# Shaping a nanobody against an archaeal exosome protein

The target is an exosome protein from Candidatus Methanosuratincola.

Target sequence: MISKVSMSLICHATEDPRKVEQALLNLLPEGMRGSAQIKYTIARGHHGNEIRVASLEEEGTRAKDAVDYMTKLLPPGDLLRLRDEIDRFFDSRSALFIRFEKQKAYAGSLRLSESDDIIRVKISLQLRKGEDTKSRLLEILSLA

Starting nanobody, numbered sequentially rather than by an antibody scheme: EVQLVESGGGLVQAGGSLRLSCVASGINVRLTLLAWYRQPPGNERDWVATIVAGSTYYADSVKGRFTVSRDNAKNTLYLQMNSLEPEDTATYYCWDFDYKIWGQGTLVTVSS

This is the structural model for those sequences.
């Protein structure tokens, strides 16, 4: 069971915050966007310069719906890459960390990223005792 | 459980160098968003440096003197501090944005 999905990106000082927010919202089904809550975490240096992390979290049914939406947006080639390289994206705590191209998300499409300018997506599972997390993630992503 | 453990702090003279380590367990430093912060005596924690996907970001006060890096095989984040100044005296912490957890800190004292 998907318990949470967390989507975040670094908002560079020169970026339009509206474009950043739209890139995050585009990962959600349109019907969910109006109620989505984008939060900013500000890492502030001593003299006021800062780095901003924009994030959006969904739980329960909304998290499942968001993940389902993202897998429908991804091209088949990217889904196959996730399947083939799933160990590269899986951490030791039952989370999948996927990276998407930020500019493509802003434009309304979704692609896995090889670059530094990314949206980071953390998919957390609530596991039943004995459940294979890796196998479950592949099933959820329709890669089994 | 997620744990971040800083080390490498100590007493150093102005102009000197020091390397801090943050060893992570229960998370993969390659996948998470990690940062260095510091807390000068009697002050709040200030952001120092962040590394994500190979890109590095620095507070203006440390640019050119500090370098953040990571070693994925050792699951460790580093902060190389050169040209240290008395104003760099602080407890240094690592922070994980994804798991929202702090390390215990390591004290750096820069004497004139």
């Amino acid at each position: 069971m998907i318990s949470k999905v967390s989507m975040s990106l670094i908002c560079h000082a020169t970026e339009d915050p509206r474009k950043v927010e739209q890139a995050l919202l585009n990962l959600l089904p349109e019907g969910m966007r109006g109620s989505a809550q984008i939060k900013y975490t500000i890492a502030r240096g001593h003299h006021g310069n800062e780095i901003r992390v924009a994030s959006l979290e969904e739980e329960g049914t909304r998290a499942k719906d968001a993940v389902d939406y993202m897998t429908k947006l991804l091209p088949p080639g990217d889904l196959l890459r996730l399947r083939d390289e799933i160990d590269r994206f899986f951490d030791s705590r039952s989370a999948l960390f996927i990276r998407f191209e930020k500019q493509k998300a802003y434009a309304g499409s979704l692609r896995l990223s090889e670059s530094d300018d990314i949206i980071r997506v953390k998919i957390s599972l609530q596991l039943r005792k004995g459940e294979d997390t890796k196998s479950r993630l592949l099933e959820i992503l329709s890669l089994a | 459980e997620v744990q971040l453990v800083e080390s490498g702090g100590g007493l150093v003279q102005a102009g000197g160098s020091l390397r801090l380590s943050c060893v992570a367990s229960g998370i993969n430093v390659r996948l998470t968003l990690l940062a260095w912060y510091r807390q000068p005596p009697g002050n709040e924690r200030d952001w120092v440096a962040t590394i994500v996907a190979g890109s590095t970001y620095y507070a203006d006060s440390v640019k050119g003197r500090f370098t953040v890096s990571r070693d994925n095989a050792k699951n460790t984040l580093y902060l190389q501090m050169n040209s240290l100044e008395p104003e760099d005296t602080a407890t240094y912490y690592c922070w994980d944005f994804d798991y929202k957890i702090w390390g215990q800190g390591t004290l750096v004292t820069v004497s004139s």

All structures and binding outcomes here are computational predictions, and none comes from an assay.

## 1. G26V and A53V

Q: Following G26V in CDR1 and A53V in CDR2, how does the binder compare with the starting sequence?

A: It is predicted to bind comparably. Binder V26 keeps the backbone hydrogen bond to target S92 and adds packing against R93. At binder position 53, valine rests on target D116 as alanine does, while binder L33 loses contact with target V53. The added nonpolar surface brings no evident gain, so the starting design remains the parent sequence.

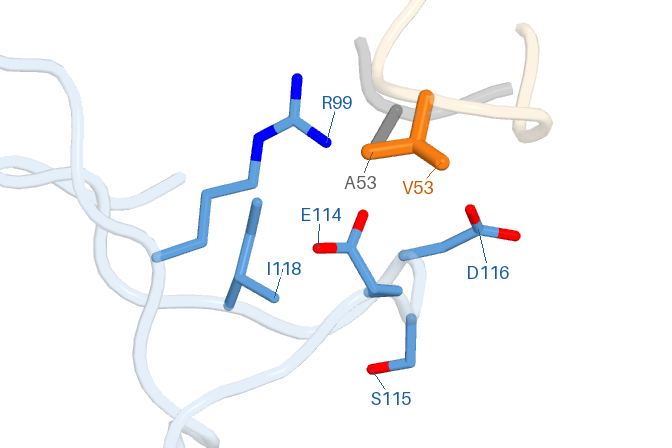
A53V, with the old side chain in gray, the new one in orange and target residues, including D116 and I118, in blue. Dashes in these pictures mark polar contacts in a single prediction; some don't hold up in repeat predictions, and the text doesn't count them.

## 2. Y58H and Y99V

Q: Is it true that Y58H in CDR2 and Y99V in CDR3 would leave binding unaffected?

A: No, predicted binding drops. Binder Y99 hydrogen-bonds to target D91 and lies against target R93, F97 and K122, whereas valine only grazes K122. Binder H58 gains a backbone hydrogen bond to target N49. Losing the ring and hydroxyl at position 99 is the likelier cause, though neither replacement is tested alone.

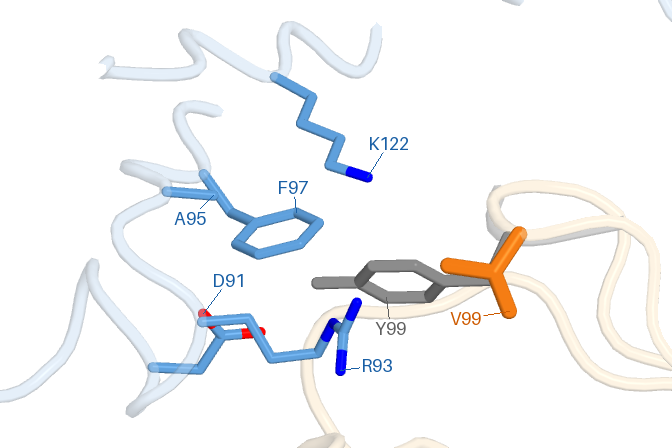
Y99V beside target D91, R93, F97 and K122.

## 3. L33F

Q: Would the L33F variant, in CDR1, hurt the binder's grip?

A: Yes, it is predicted to weaken binding greatly. Binder L33 sits against V53 on a target strand. With phenylalanine, the complex cannot be placed reliably, so there are no new contacts to read. The rigid ring may be too large for the space.

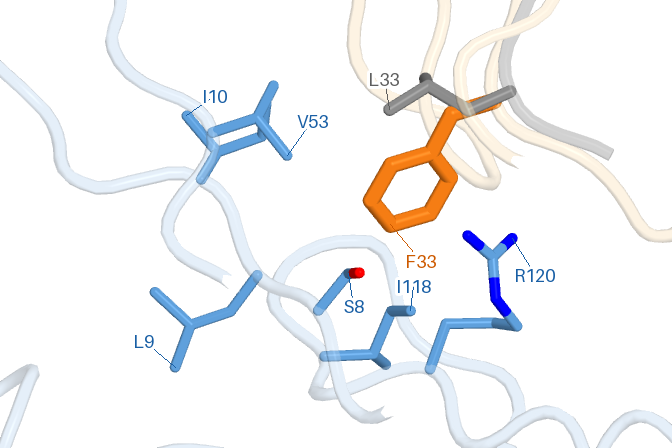
L33F with target S8, I10, V53 and R120.

## 4. G26L

Q: Following G26L in CDR1, how does the binder compare with the parent sequence?

A: Predicted binding is comparable. The glycine's backbone hydrogen bond to target S92 disappears, and leucine merely brushes target D91, S92 and R93. Together with the valine result, this suggests a tolerant position that contributes little.

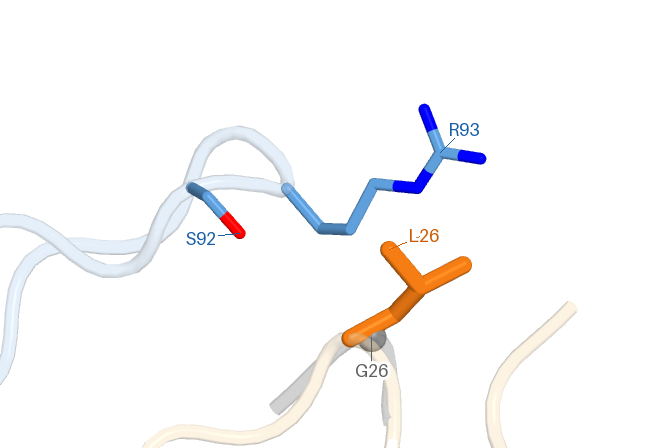
G26L near target S92 and R93.

## 5. G54R and Y99K

Q: Is it true that G54R in CDR2 and Y99K in CDR3 would leave binding unaffected?

A: No, predicted binding falls sharply. Lysine gives up the tyrosine's packing and its hydrogen bond to target D91, and puts a positive charge near target K122. Binder T32 and D98 also lose contact with target F97, while binder R54 hardly reaches target E114 and D116. Lost packing and charge repulsion plausibly explain the drop, but G54R may share the blame.

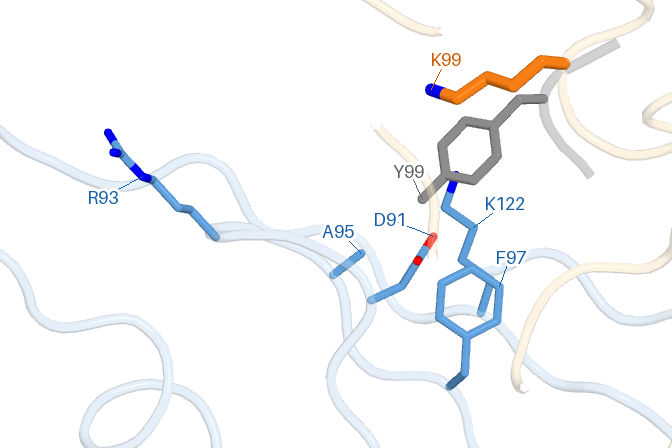
Y99K beside target D91, R93, F97 and K122.

## 6. S55R and F97W

Q: Would a variant with S55R in CDR2 and F97W in CDR3 hurt the binder's grip?

A: No, it is predicted to improve it. Binder S55 hydrogen-bonds to target D116. The longer, positive arginine still rests on D116, but also forms a salt bridge with target D117 and both packs against and hydrogen-bonds to target H12. Binder W97 keeps the phenylalanine's contacts with target T41 and V53, and its larger ring adds A43.

Binder L33 and A53 each lose packing, which the gains apparently outweigh. Either replacement could be responsible, and both enter the parent sequence.

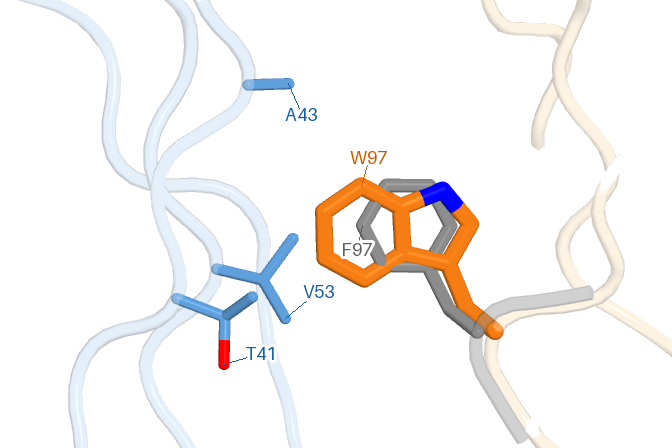
Binder F97W with target T41, A43 and V53.

## 7. N28R

Q: Following N28R in CDR1, how does the binder compare with the new parent sequence?

A: It is expected to bind about as well. The asparagine's backbone hydrogen bond to target D91 gives way to packing on that residue and a hydrogen bond to the backbone of target F90. The exchange seems even, and binder N28 stays.

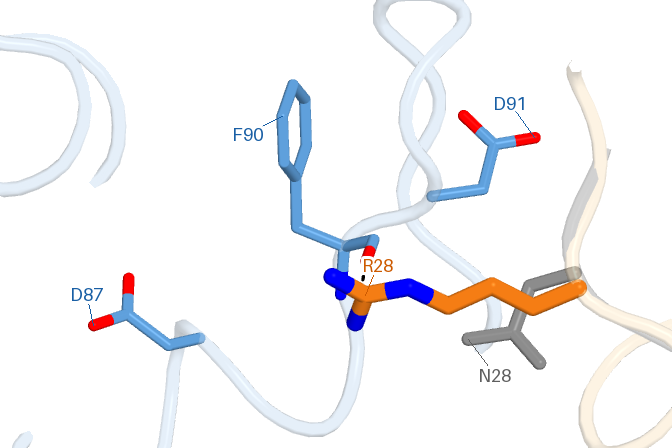
N28R near target D87, F90 and D91.

## 8. L31Q and A59N

Q: Is it true that L31Q in CDR1 and A59N in CDR2 would leave binding unaffected?

A: No, computed binding is much weaker. Binder L31 packs against target D91 and F97 and makes a backbone hydrogen bond to target R120. Of these, glutamine keeps only F97, bonding instead to the backbone of target R88 and F90. Binder position 59 makes only glancing contact either way, but binder W47 loses its backbone pairing with target R44. New polar bonds may be poor compensation for leucine's hydrophobic fit, although A59N could also contribute.

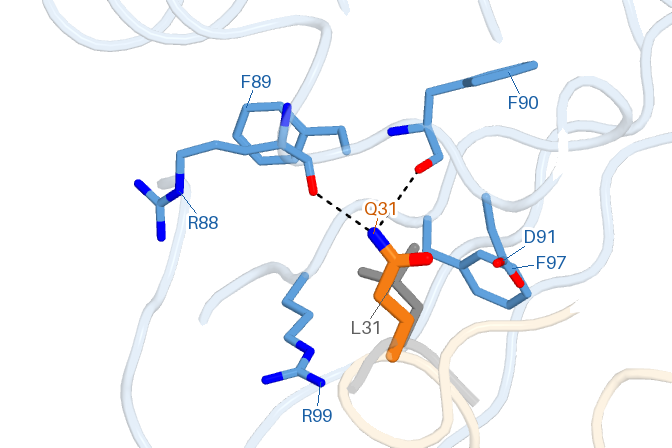
L31Q among target R88, F90, D91 and F97.

## 9. T50V

Q: Would the T50V variant, in CDR2, hurt the binder's grip?

A: Yes, modelled binding weakens severely. Threonine packs against target I51, which valine scarcely touches. Binder W47 also loses packing on target R44, and binder R55 lets go of target H12. Since valine simply puts a methyl where the hydroxyl is, that hydroxyl may help position this face of the nanobody. The contacts do not fully explain so large a loss.

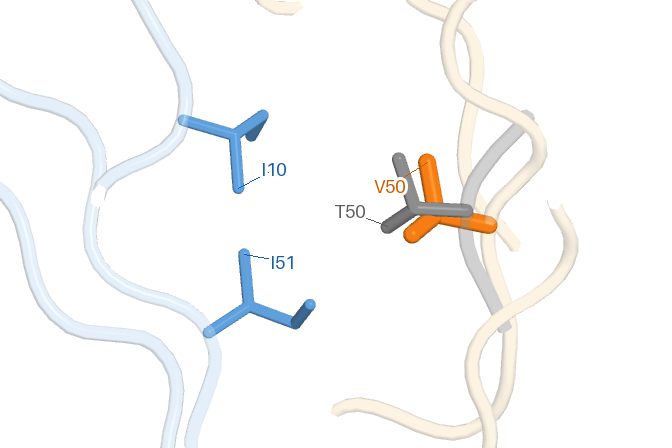
T50V beside target I10 and I51.

## 10. T32H

Q: Following T32H in CDR1, how does the binder compare with the parent sequence?

A: It is predicted to bind better. Threonine packs against target F97 alone. Histidine keeps that contact and adds both packing and a hydrogen bond to target D91. A ring with polar nitrogens plausibly suits a spot bordered by an aromatic residue and an acid.

Binder L33 also regains target V53. Binder R55 loses its contacts with target H12, which suggests that those are dispensable. T32H joins the parent sequence.

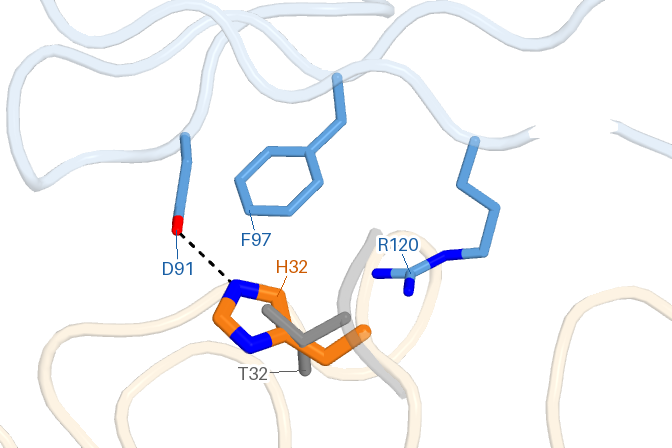
T32H with target D91, F97 and R120.

## 11. N28D

Q: Is it true that N28D in CDR1 would leave binding unaffected?

A: Yes, predicted binding is essentially unchanged. Aspartate loses the backbone hydrogen bond to target D91, and binder Y99 loses its own bond to that residue. Meanwhile, binder W97 gains a hydrogen bond to target T41, and binder R30 no longer sits near the like charges of target R88 and R99. These shifts may cancel, and the replacement is not kept.

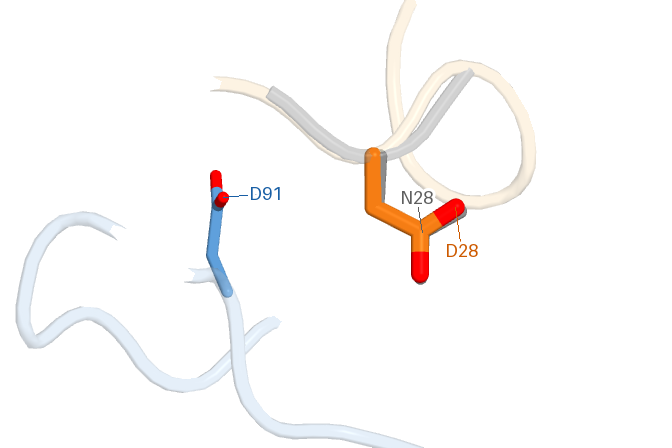
N28D near target D91.

## 12. R30E and W97F

Q: Would a variant with R30E in CDR1 and W97F in CDR3 hurt the binder's grip?

A: No, binding is expected to hold steady. Glutamate removes the positive charge near target R88 and R99, and trades a hydrogen bond to the R88 backbone for a backbone hydrogen bond to R99. At binder position 97, both rings contact target S8 and V53, with phenylalanine touching target T41 in place of S55. Tryptophan may therefore be unnecessary, unless the two replacements offset each other. The parent sequence stands.

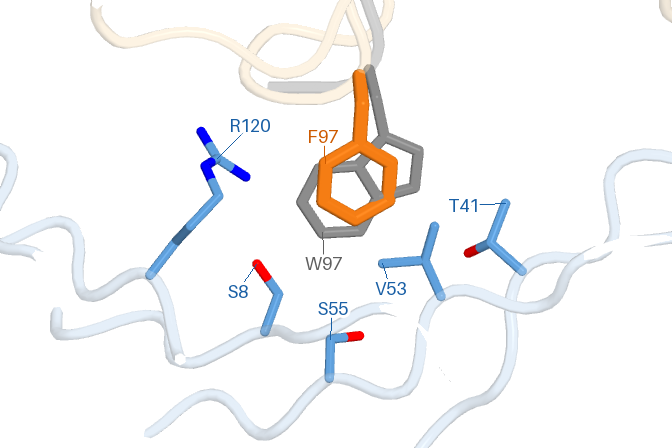
Binder W97F with target S8, T41, V53 and S55.

## 13. L33Y and G54R

Q: Following L33Y in CDR1 and G54R in CDR2, how does the binder compare with the parent sequence?

A: It is predicted to bind far worse. Tyrosine keeps contact with target V53, adds target R120 and hydrogen-bonds to target S8. However, arginine loses the glycine's backbone hydrogen bond to target D116, and binder N28 and W47 lose theirs to target D91 and R44, respectively. As with L33F, ring size may be the problem, here perhaps shifting the binder out of position. The part played by G54R is not isolated.

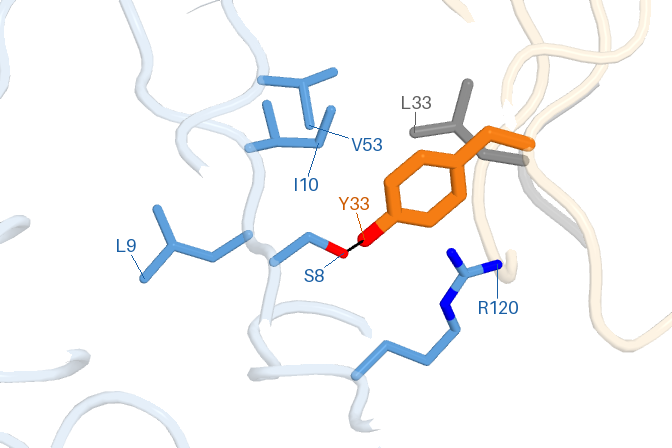
L33Y with target S8, I10, V53 and R120.

## 14. L33W

Q: Is it true that L33W in CDR1 would leave binding unaffected?

A: No, predicted binding drops steeply. Leucine fits against target V53, but tryptophan yields no trustworthy bound arrangement. Every variant with an aromatic residue here fares badly, which points to a size or shape limit.

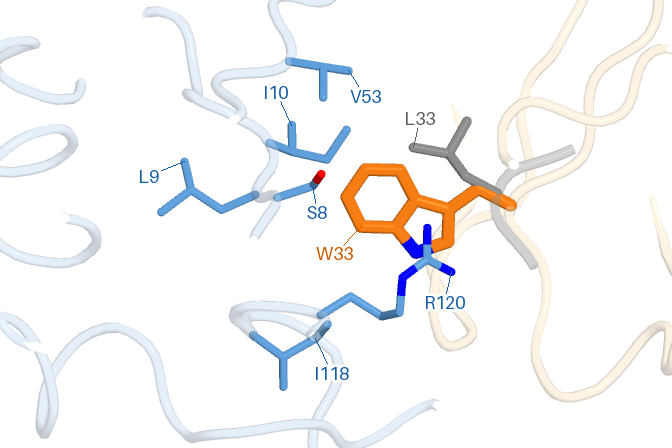
L33W with target S8, I10, V53 and I118.

## 15. G54D

Q: Would the G54D variant, in CDR2, hurt the binder's grip?

A: No, modelled binding holds steady. Aspartate loses the backbone hydrogen bond to target D116 and only skims that residue. Binder R55 gains a salt bridge to D116, while binder A53 loses contact with target I118. Any repulsion between the acids seems small or compensated, and the glycine stays.

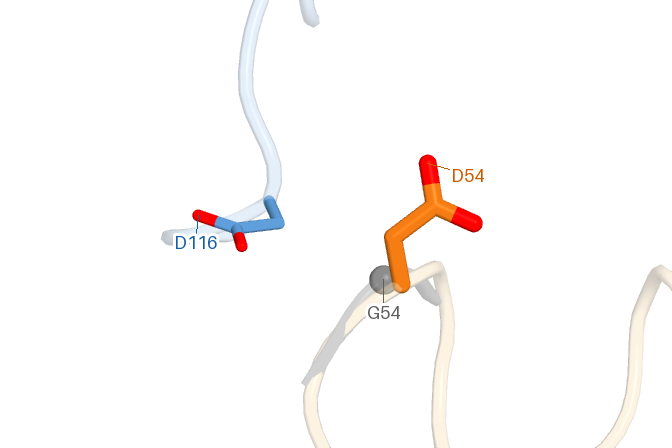
G54D near target D116.

## What this target wants from a binder

The best design carries T32H, S55R and F97W, and is predicted to bind far better than the starting nanobody.

Final sequence: EVQLVESGGGLVQAGGSLRLSCVASGINVRLHLLAWYRQPPGNERDWVATIVAGRTYYADSVKGRFTVSRDNAKNTLYLQMNSLEPEDTATYYCWDWDYKIWGQGTLVTVSS

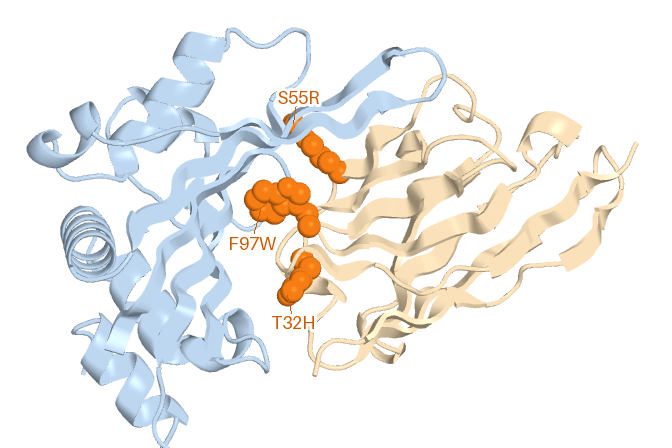
The final complex, with the target in pale blue, the binder in pale orange and the side chains that differ from the start as orange spheres.

Around target D91 and F97, the predictions favor leucine at binder position 31 and rings that can hydrogen-bond, namely histidine at 32 and tyrosine at 99. Near target V53, they favor leucine at binder position 33 and an aromatic residue at 97. They also favor binder T50 against target I51 and a long, positive side chain at binder position 55 beside target D116 and D117, although that arginine is never tested alone.

Binder D46, W47, Y57, D60 and D98 also carry the modelled interface, contacting target H46, R44, I10, N49 and R120, respectively, but no variant probes them. Binder positions 26 and 28 tolerate the replacements tried, as position 54 tolerates aspartate, without predicted gain.

The predictions argue against aromatic residues at binder position 33 and valine at 50. With less certainty, because the replacements come in pairs, they also disfavor glutamine at 31 and valine or lysine at 99.